The target is a NodB homology domain-containing protein.

Target sequence: MKNVLQKTIPDKLVVLTFDDGCKSQATFAAPILKAYGFGATFYITEGLNFLTHKEAYMTWEDVRGLHDDGFEIGNHTRHHRNVTQQPAEELSADLAHIDARCETYRISKPTTFCYPGYSHGEAAVHVLAEHGFHFARRGVAPEFPYSGEGDRGPAYNPTLHHPLLVPTTGASGPNWNFDDFTWALTQAKDGNITVLTFHGVPDIEHPWVHTEPEQFEDYMAYLYENDYKVIALRDLADYVDPHSL

Starting minibinder sequence: MRTPEELREIAEQGFEVLADYKKKHGHSDDPAIARVKIAIFQLGHELMIQLEIGGDPDYMDDLAEELFDRIEELADLTGEDPPQDFFRRFRR

Modelled complex:
């Protein structure tokens, strides 16, 4: 068996990811993460009216602020289109556009990606690999062929899962509660890594992926009080060689 | 052709069905139920995103029809009735 690990994965390793560039991620979530010393990834798209709906979404200056605070900024495409519904050259151009925006604002070039709308497919994985991404996170649905649990996804297992198809173990939303959160955390053992997905805290524009601010505070306090190691998706490279698969 | 308001109500019904399932049954380890619940969520999510960006109406109608099929499938798997008044109002 090919060795994909660069070092032993400890129990209680958790990745936090945030999708869509919601304003509340910068104004509410990030200060809490910073206070606890947690890593996290913020996936930025210019889709969903990002450039014009300034109250719902971050500005690129907000994103630069997150970068300067040490958070990862990841690529979520220019247009936030379902990657299975667009030609490879359009996806490639959408990726390059976000990279160029990051360069303009002196943000490190994204090395990780998140699939818009939880859609993924073999063709998109190929484009991401050619683009040079190290890791890419998908939703709770497993790699094709599909299998899995509804509101509970698999933990990331580097010996089984492609680094460009890192699963979501738990995705916060109105139907995802503290029991689901703690279940997801218990999966961070035996070489597995828990990967959590958030959107807005709160998320007014997309209430089906909304996280209550008080719930988010409880989640972060729990991680801290129970000694979880909380990292950004890019930090998986400390443990996993993204090029070994 | 469904109106944007009708399409939004259909997506919202999908999320409501998931909330009602969770409240009534909690978490399920049944892979068939899990697959259908994930499909309902993803279809509702995609439909809402398409409404937000002004997507193709034919694509949105297809998403709505698939969503009805998955809601009906969940009801069959649980032995419950699907939302009858909602299906009557919105299903073609």
């Amino acid at each position: 068996m090919k060795n994909v690990l660069q070092k032993t994965i400890p129990d209680k390793l958790v990745v936090l990811t945030f999708d869509d560039g919601c304003k509340s991620q910068a104004t509410f979530a990030a200060p809490i993460l910073k206070a606890y010393g947690f890593g996290a990834t913020f996936y930025i798209t210019e889709g969903l009216n990002f450039l014009t709906h300034k109250e719902a979404y971050m500005t690129w200056e907000d994103v630069r602020g997150l970068h300067d605070d040490g958070f990862e900024i990841g690529n979520h495409t220019r247009h936030h289109r379902n990657v299975t519904q667009q030609p490879a050259e359009e996806l490639s151009a959408d990726l390059a556009h976000i990279d160029a925006r990051c360069e303009t604002y002196r943000i490190s070039k994204p090395t990780t990606f998140c699939y818009p709308g939880y859609s993924h497919g073999e063709a998109a994985v190929h484009v991401l690999a050619e683009h040079g991404f190290h890791f890419a996170r998908r939703g709770v649905a497993p790699e094709f062929p599909y299998s899995g649990e509804g509101d509970r996804g698999p933990a990331y297992n580097p010996t089984l899962h492609h680094p460009l198809l890192v699963p979501t173990t738990g995705a916060s939303g109105p139907n995802w509660n503290f029991d689901d959160f703690t279940w997801a955390l218990t999966q961070a053992k035996d070489g597995n890594i828990t990967v959590l997905t958030f959107h807005g805290v709160p998320d007014i524009e997309h209430p089906w992926v909304h996280t209550e601010p008080e719930q988010f505070e409880d989640y972060m306090a729990y991680l801290y009080e129970n000694d979880y190691k909380v990292i950004a998706l890019r930090d998986l490279a400390d443990y996993v060689d993204p090029h070994s698969l | 052709m469904r109106t944007p308001e009708e399409l939004r109500e259909i997506a919202e019904q999908g999320f409501e069905v998931l909330a009602d399932y969770k409240k009534k049954h909690g978490h399920s380890d049944d892979p068939a139920i899990a697959r259908v619940k994930i499909a309902i969520f993803q279809l509702g999510h995609e439909l809402m995103i398409q409404l937000e960006i002004g997507g193709d109406p034919d694509y949105m109608d297809d998403l709505a029809e698939e969503l009805f099929d998955r809601i009906e499938e969940l009801a069959d798997l649980t032995g419950e009735d699907p939302p009858q008044d909602f299906f009557r109002r919105f299903r073609r």

All structures and binding changes described here are computed predictions, and none comes from a laboratory measurement.

## Mutant 1: position 52

With the starting design as the reference, the first swap is glutamate 52 to phenylalanine, in the binder's second helix. The glutamate hydrogen-bonds to target Tyr57 and His206 and rests against the latter, while lying near the like charge of target Glu205. The predicted outcome is a large loss of affinity.

The phenylalanine lies against Glu205, but both hydrogen bonds are gone, and binder His27 gains one to target Arg152. The polar bonds probably matter more than relief from charge repulsion.

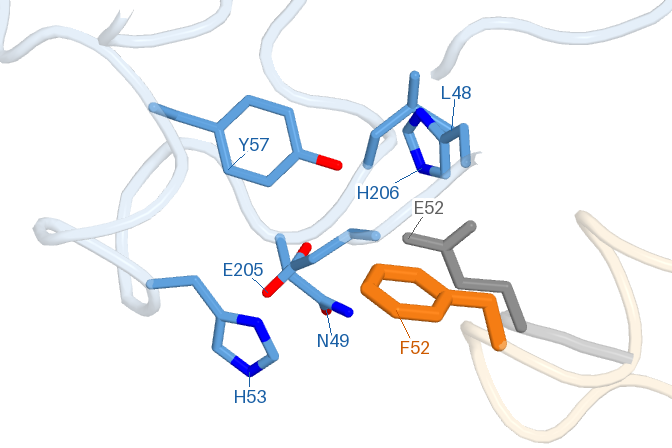
Glutamate 52 to phenylalanine near target Tyr57, Glu205 and His206, with the old side chain in gray, the new one in orange and target residues in blue. Here and below, any dashes link polar atoms that lie close in one sampled model; the discussion ignores those that don't recur across predictions.

## Mutant 2: position 48

The swap is methionine 48 to glutamine, at a second-helix position that leans on Trp208 in a target loop. In the model, this variant binds far more weakly.

Glutamine still reaches Trp208. Its amide is probably a poorer partner for the indole ring than the greasy methionine, and costlier to withdraw from water.

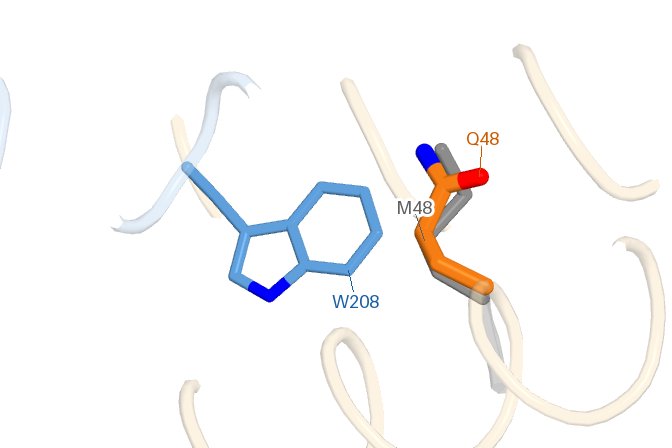
Methionine 48 to glutamine beside target Trp208.

## Mutant 3: position 42

Glutamine 42, which only grazes target Tyr118 and Ala141 from the second helix, is changed to methionine. The swap greatly weakens predicted binding.

Methionine sits more closely against both residues, while binder Lys22 loses its hydrogen bond to the backbone of target Asn175. Added nonpolar contact does not help, which suggests that this site favors a polar group.

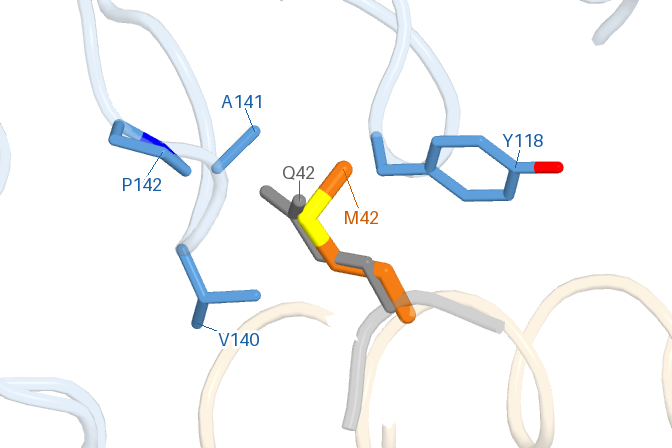
Glutamine 42 to methionine among target Tyr118, Val140, Ala141 and Pro142.

## Mutant 4: position 46

This mutant changes glutamate 46 to tyrosine, one helical turn further on, where the glutamate makes faint contact with target Asn82. The computed result is a loss of affinity.

The tyrosine settles against target Gly117 instead. That contact may be a poor exchange for a carboxylate able to accept a hydrogen bond from the asparagine.

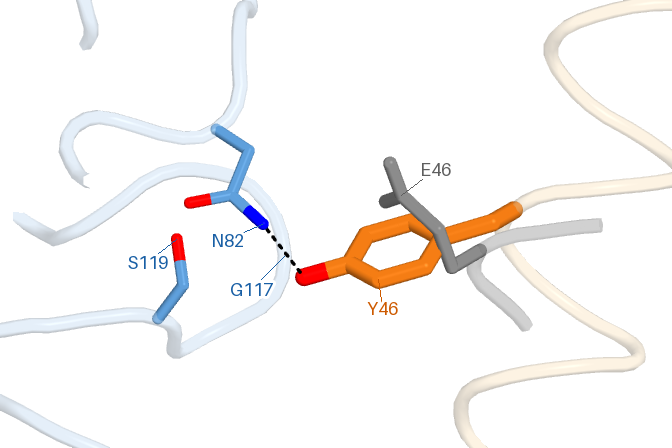
Glutamate 46 to tyrosine near target Asn82, Gly117 and Ser119.

## Mutant 5: position 42

The swap is glutamine 42 to phenylalanine, again replacing the side chain that brushes target Tyr118 and Ala141. Predicted binding of this variant is severely impaired.

The complex cannot be modelled reliably, so no new contacts can be assigned. With methionine also disfavored, the loss of the polar amide is a plausible shared cause, perhaps compounded here by the ring's bulk.

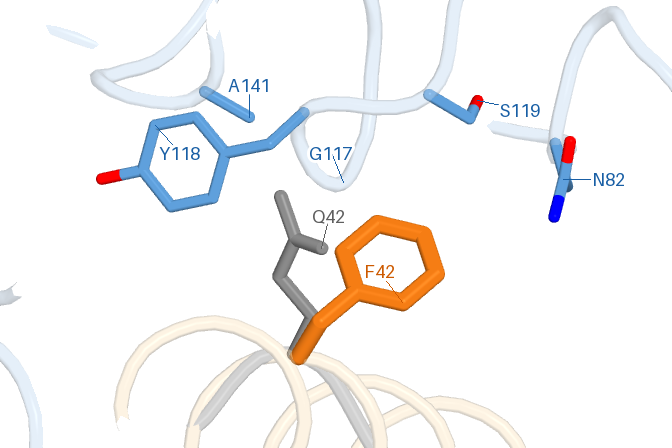
Glutamine 42 to phenylalanine, laid onto the reference pose near target Asn82, Tyr118, Ser119 and Ala141.

## Mutant 6: position 50

Glutamine 50, a second-helix residue with no consistent target contact, is changed to aspartate. The swap improves predicted binding, and this mutant becomes the reference.

The aspartate also stays clear of the target. Elsewhere, binder Glu46 gains a hydrogen bond to target Asn82, while binder His27 loses its contact with target Glu149 and its hydrogen bond to target Asp151. The benefit is presumably indirect, and these shifts do not establish its cause.

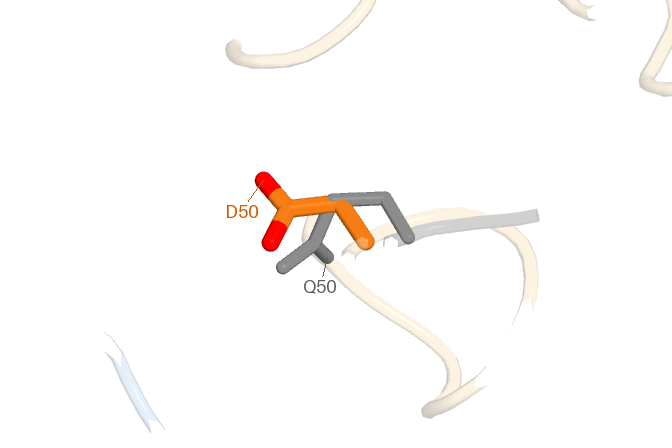
Glutamine 50 to aspartate, with no target residue near enough to show.

## Mutant 7: position 41

On the Asp50 reference, the swap is phenylalanine 41 to methionine. The ring projects from the second helix against target Tyr118, Trp208 and Val209. The prediction is a steep drop in affinity.

Methionine holds none of these contacts steadily. Binder Lys22 loses its bond to the target Asn175 backbone, although binder Tyr59 gains one to target Asn82. A broad, rigid ring probably fills this largely aromatic patch in a way that a flexible chain cannot.

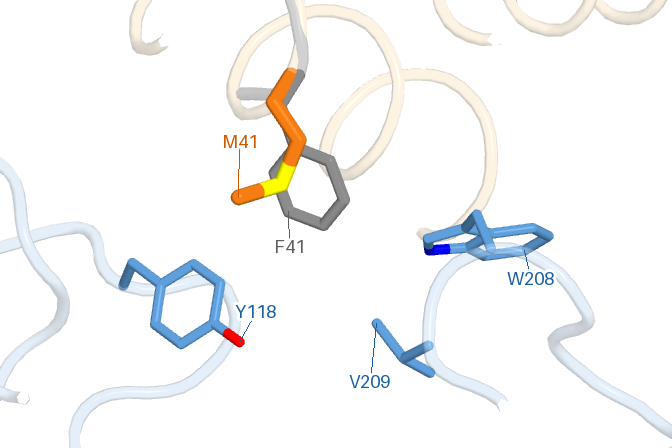
Phenylalanine 41 to methionine beside target Tyr118, Trp208 and Val209.

## Mutant 8: position 35

This mutant changes arginine 35 to alanine, early in the second helix, where the arginine skims target Tyr146, Ser147 and Gly148. Modelled binding is essentially unchanged, and the reference keeps its arginine.

Alanine makes no lasting contact with that loop. The long, charged side chain therefore seems to contribute little.

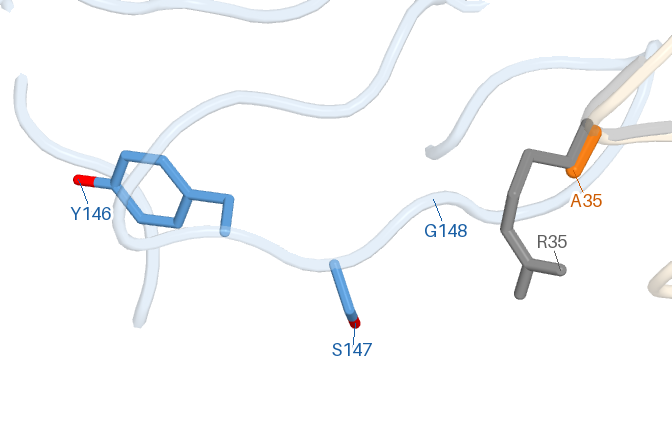
Arginine 35 to alanine near target Tyr146, Ser147 and Gly148.

## Mutant 9: position 15

Phenylalanine 15, which rests on target Trp208 from the binder's first helix, is changed to arginine. The swap sharply weakens predicted binding.

Arginine still meets Trp208, but the binder shifts. Binder Leu18, His45 and Met48 pick up contacts with target Trp208, Val209 and Pro207, respectively. Binder Lys37 loses a salt bridge to target Asp151, and His45 loses its contact with target Gly117 and its hydrogen bond to Trp208. Although arginine can stack on tryptophan, it apparently does not seat the binder as the phenyl ring does.

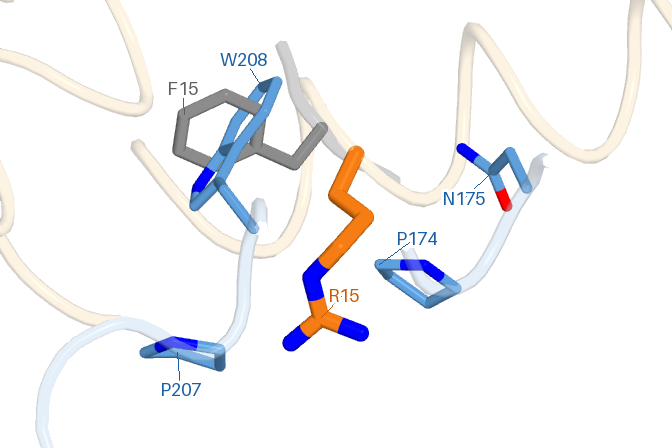
Arginine in place of phenylalanine 15 near target Pro174, Asn175, Pro207 and Trp208.

## Mutant 10: position 38

The swap is isoleucine 38 to glutamate, in the second helix. The isoleucine nestles against target Val140, Gly148, Glu149 and Gly150. The predicted outcome is no appreciable change in affinity, so the swap is not retained.

Glutamate keeps only the Val140 contact, while a backbone-to-backbone hydrogen bond forms between binder Ala34 and target Gly150. That bond may offset the lost packing.

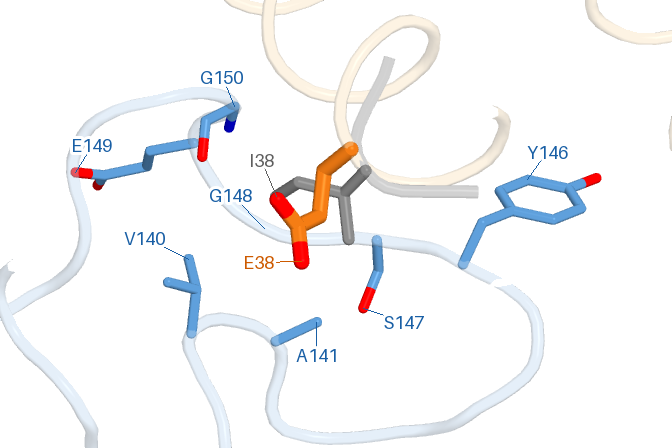
Isoleucine 38 to glutamate beside target Val140, Ala141 and the Tyr146 to Gly150 stretch.

## Mutant 11: position 34

This mutant changes alanine 34 to phenylalanine, at a second-helix position that sits against target Glu149. The variant's computed binding is much poorer.

The ring lies on target Arg152 instead, and binder Ile38 loses touch with target Gly150. A small side chain probably lets the helix approach this loop more closely.

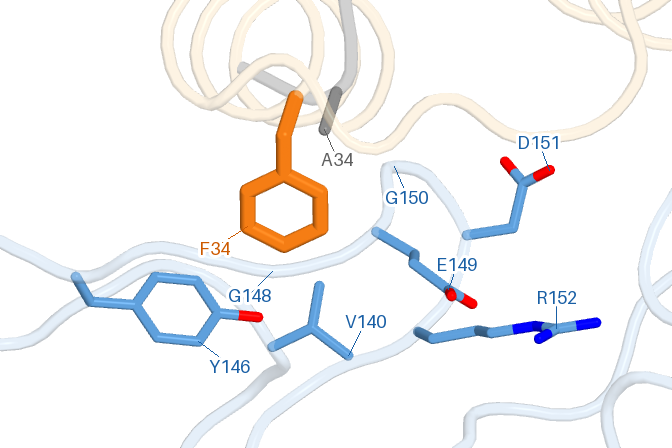
Alanine 34 to phenylalanine near target Glu149, Gly150, Asp151 and Arg152.

## Mutant 12: position 15

The swap is phenylalanine 15 to methionine, replacing the ring on target Trp208 with a flexible nonpolar chain. It reduces predicted binding substantially.

Methionine maintains the Trp208 contact, but binder Lys22, His45 and Glu46 lose their respective interactions with the target's Asn175 backbone, Gly117 and Asn82. Binder Glu52 gains a hydrogen bond to target Tyr57 while nearing the like-charged Glu205. Simply touching the tryptophan appears insufficient to preserve the wider interface.

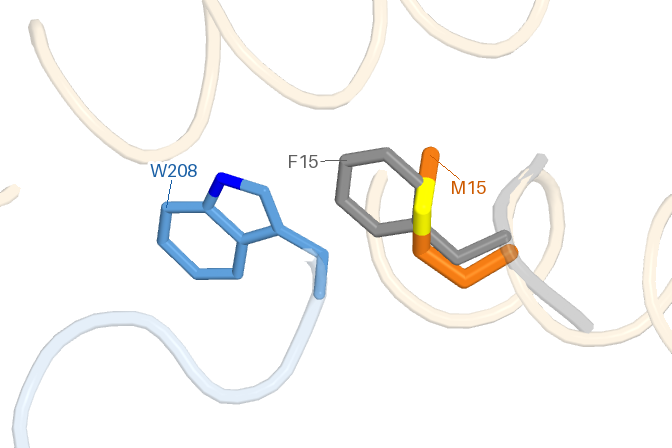
Phenylalanine 15 to methionine beside target Trp208.

## Mutant 13: position 15

Here the swap is phenylalanine 15 to valine, placing a short, branched side chain where the ring meets target Trp208. The model predicts a loss of affinity, though a smaller one than with arginine or methionine.

The binder moves, and valine touches target Pro174, Pro207 and Trp208. Binder Leu18 also reaches Trp208, and binder His27 hydrogen-bonds to target Asp151. Binder Lys37 trades its Asp151 salt bridge for a hydrogen bond to target Asn175, while binder Lys22 and His45 release Asn175 and target Gly117. The repacking may partly compensate for the missing ring.

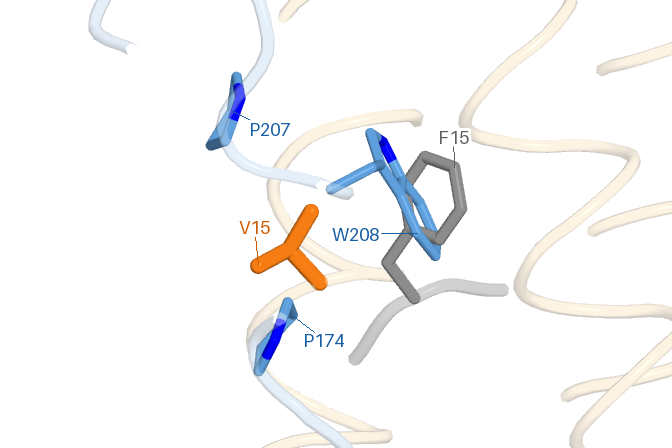
Phenylalanine 15 to valine near target Pro174, Pro207 and Trp208.

## Mutant 14: position 15

This mutant changes phenylalanine 15 to leucine, a larger branched replacement for the ring facing target Trp208. Its predicted binding is heavily impaired.

Leucine contacts Trp208, and binder His27 regains packing and a hydrogen bond with target Glu149, but binder Lys37 loses its salt bridge to target Asp151. Since leucine fares worse than valine, size and hydrophobicity alone do not explain the series. The flat aromatic face is the likelier requirement.

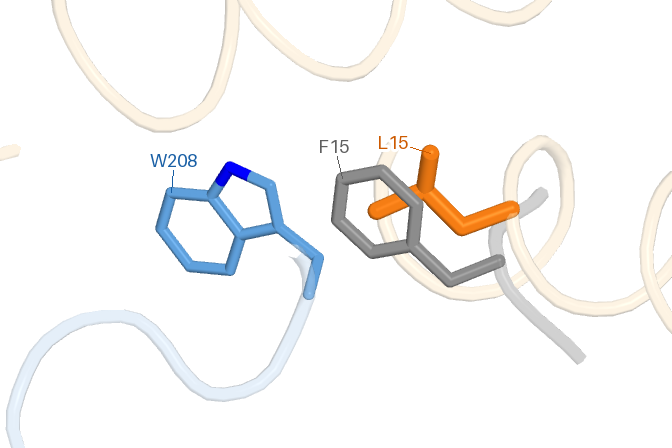
Phenylalanine 15 to leucine beside target Trp208.

## Mutant 15: position 31

Proline 31, near the start of the second helix and in glancing contact with target Gly148, is changed to tyrosine. The swap strongly weakens modelled binding.

No dependable bound arrangement emerges, leaving the cause uncertain. Tyrosine may crowd the target loop, or the start of the helix may rely on proline's rigidity.

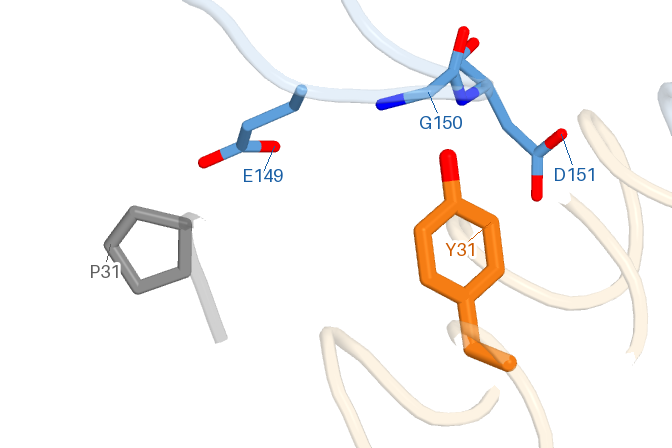
Proline 31 to tyrosine, overlaid on the reference pose near target Glu149, Gly150 and Asp151.

## Mutant 16: position 36

The swap is valine 36 to threonine, exchanging a methyl for a hydroxyl at a second-helix position without stable target contact. The predicted outcome is a gain of affinity, and the mutant, which also carries Asp50, becomes the reference.

Threonine does not engage the target either. Binder His27 now rests on and hydrogen-bonds to target Asp151, and binder Phe41 gains contact with target Glu149, while binder Ile38 leaves target Gly150. A subtle adjustment against this acidic loop may be responsible, but the contacts give no direct explanation.

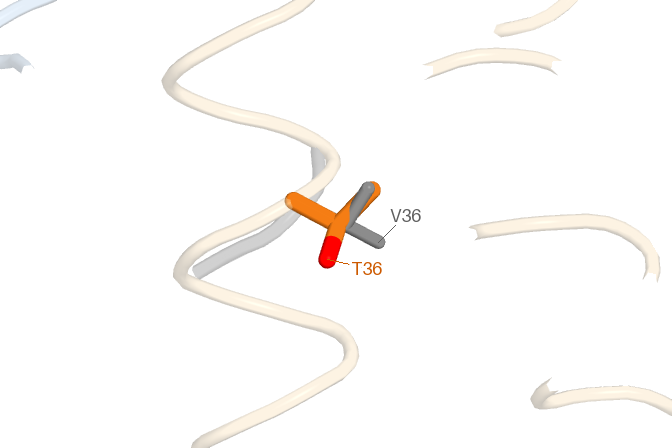
Valine 36 to threonine, with no target residue within drawing range.

## Mutant 17: position 15

Phenylalanine 15 to methionine is now tested with Thr36 and Asp50 in place, where the ring still lies on target Trp208. Predicted binding falls far below that of the reference.

This time the model cannot place the binder with confidence. The preference for phenylalanine appears to hold in both backgrounds.

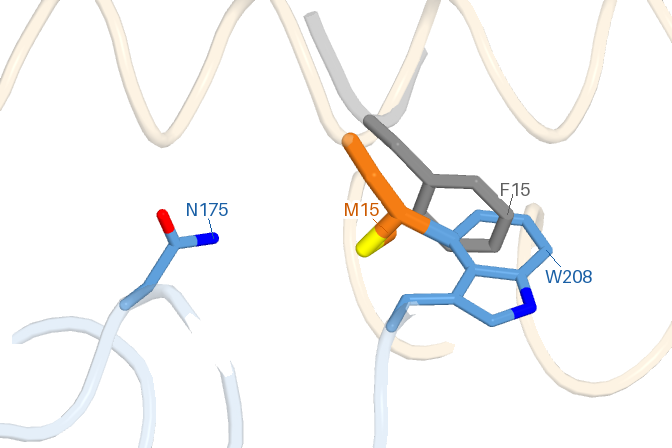
Phenylalanine 15 to methionine in the Thr36 background, near target Asn175 and Trp208.

## The resulting design

The best design overall is mutant 16, which carries glutamine 50 to aspartate and valine 36 to threonine. Its interface is modelled with confidence, and it is predicted to bind far better than the starting design.

Final sequence: MRTPEELREIAEQGFEVLADYKKKHGHSDDPAIARTKIAIFQLGHELMIDLEIGGDPDYMDDLAEELFDRIEELADLTGEDPPQDFFRRFRR

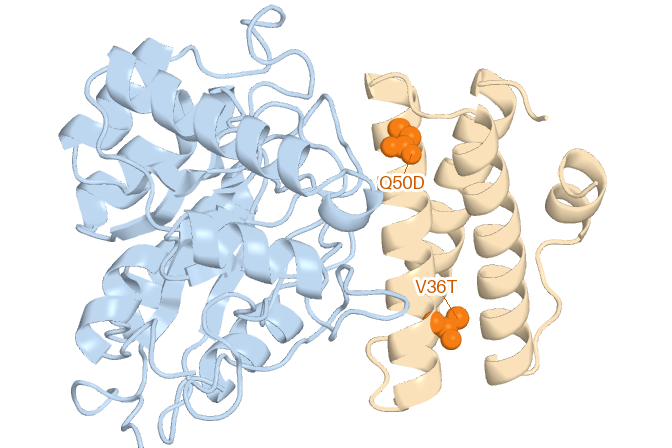
The final complex, with the target in pale blue, the binder in pale orange and the side chains that differ from the start as orange spheres.

## What the predictions favor

The predictions favor a nonpolar cluster around target Trp208, with aromatic rings at binder positions 15 and 41 and methionine at 48. Every replacement tried at these positions lowers predicted affinity, even when it still touches the tryptophan.

Around this cluster, they favor hydrogen-bonding side chains. In the final model, binder Glu52 bonds to target His206, binder Glu46 to target Asn82, and binder Gln42 to target Ser119 and the backbone of Ser147 and Gly148. Aromatic swaps at all three positions are disfavored, as is methionine at 42. Binder Lys22 and Lys37 form salt bridges with target Asp151, and Lys22 also with target Asp180, while binder His27 and His45 hydrogen-bond to Asp151 and Trp208, respectively. These lysines and histidines are not themselves varied, so their importance is inferred.

Near the target loop around Glu149, the predictions favor keeping the binder's compact Pro31 and Ala34 and avoiding large rings, whereas position 35 tolerates alanine and position 38 glutamate. Both predicted gains come from small polar residues without steady target contact, Thr36 and Asp50, so positions just outside the interface merit attention while its aromatic core and polar partners are preserved.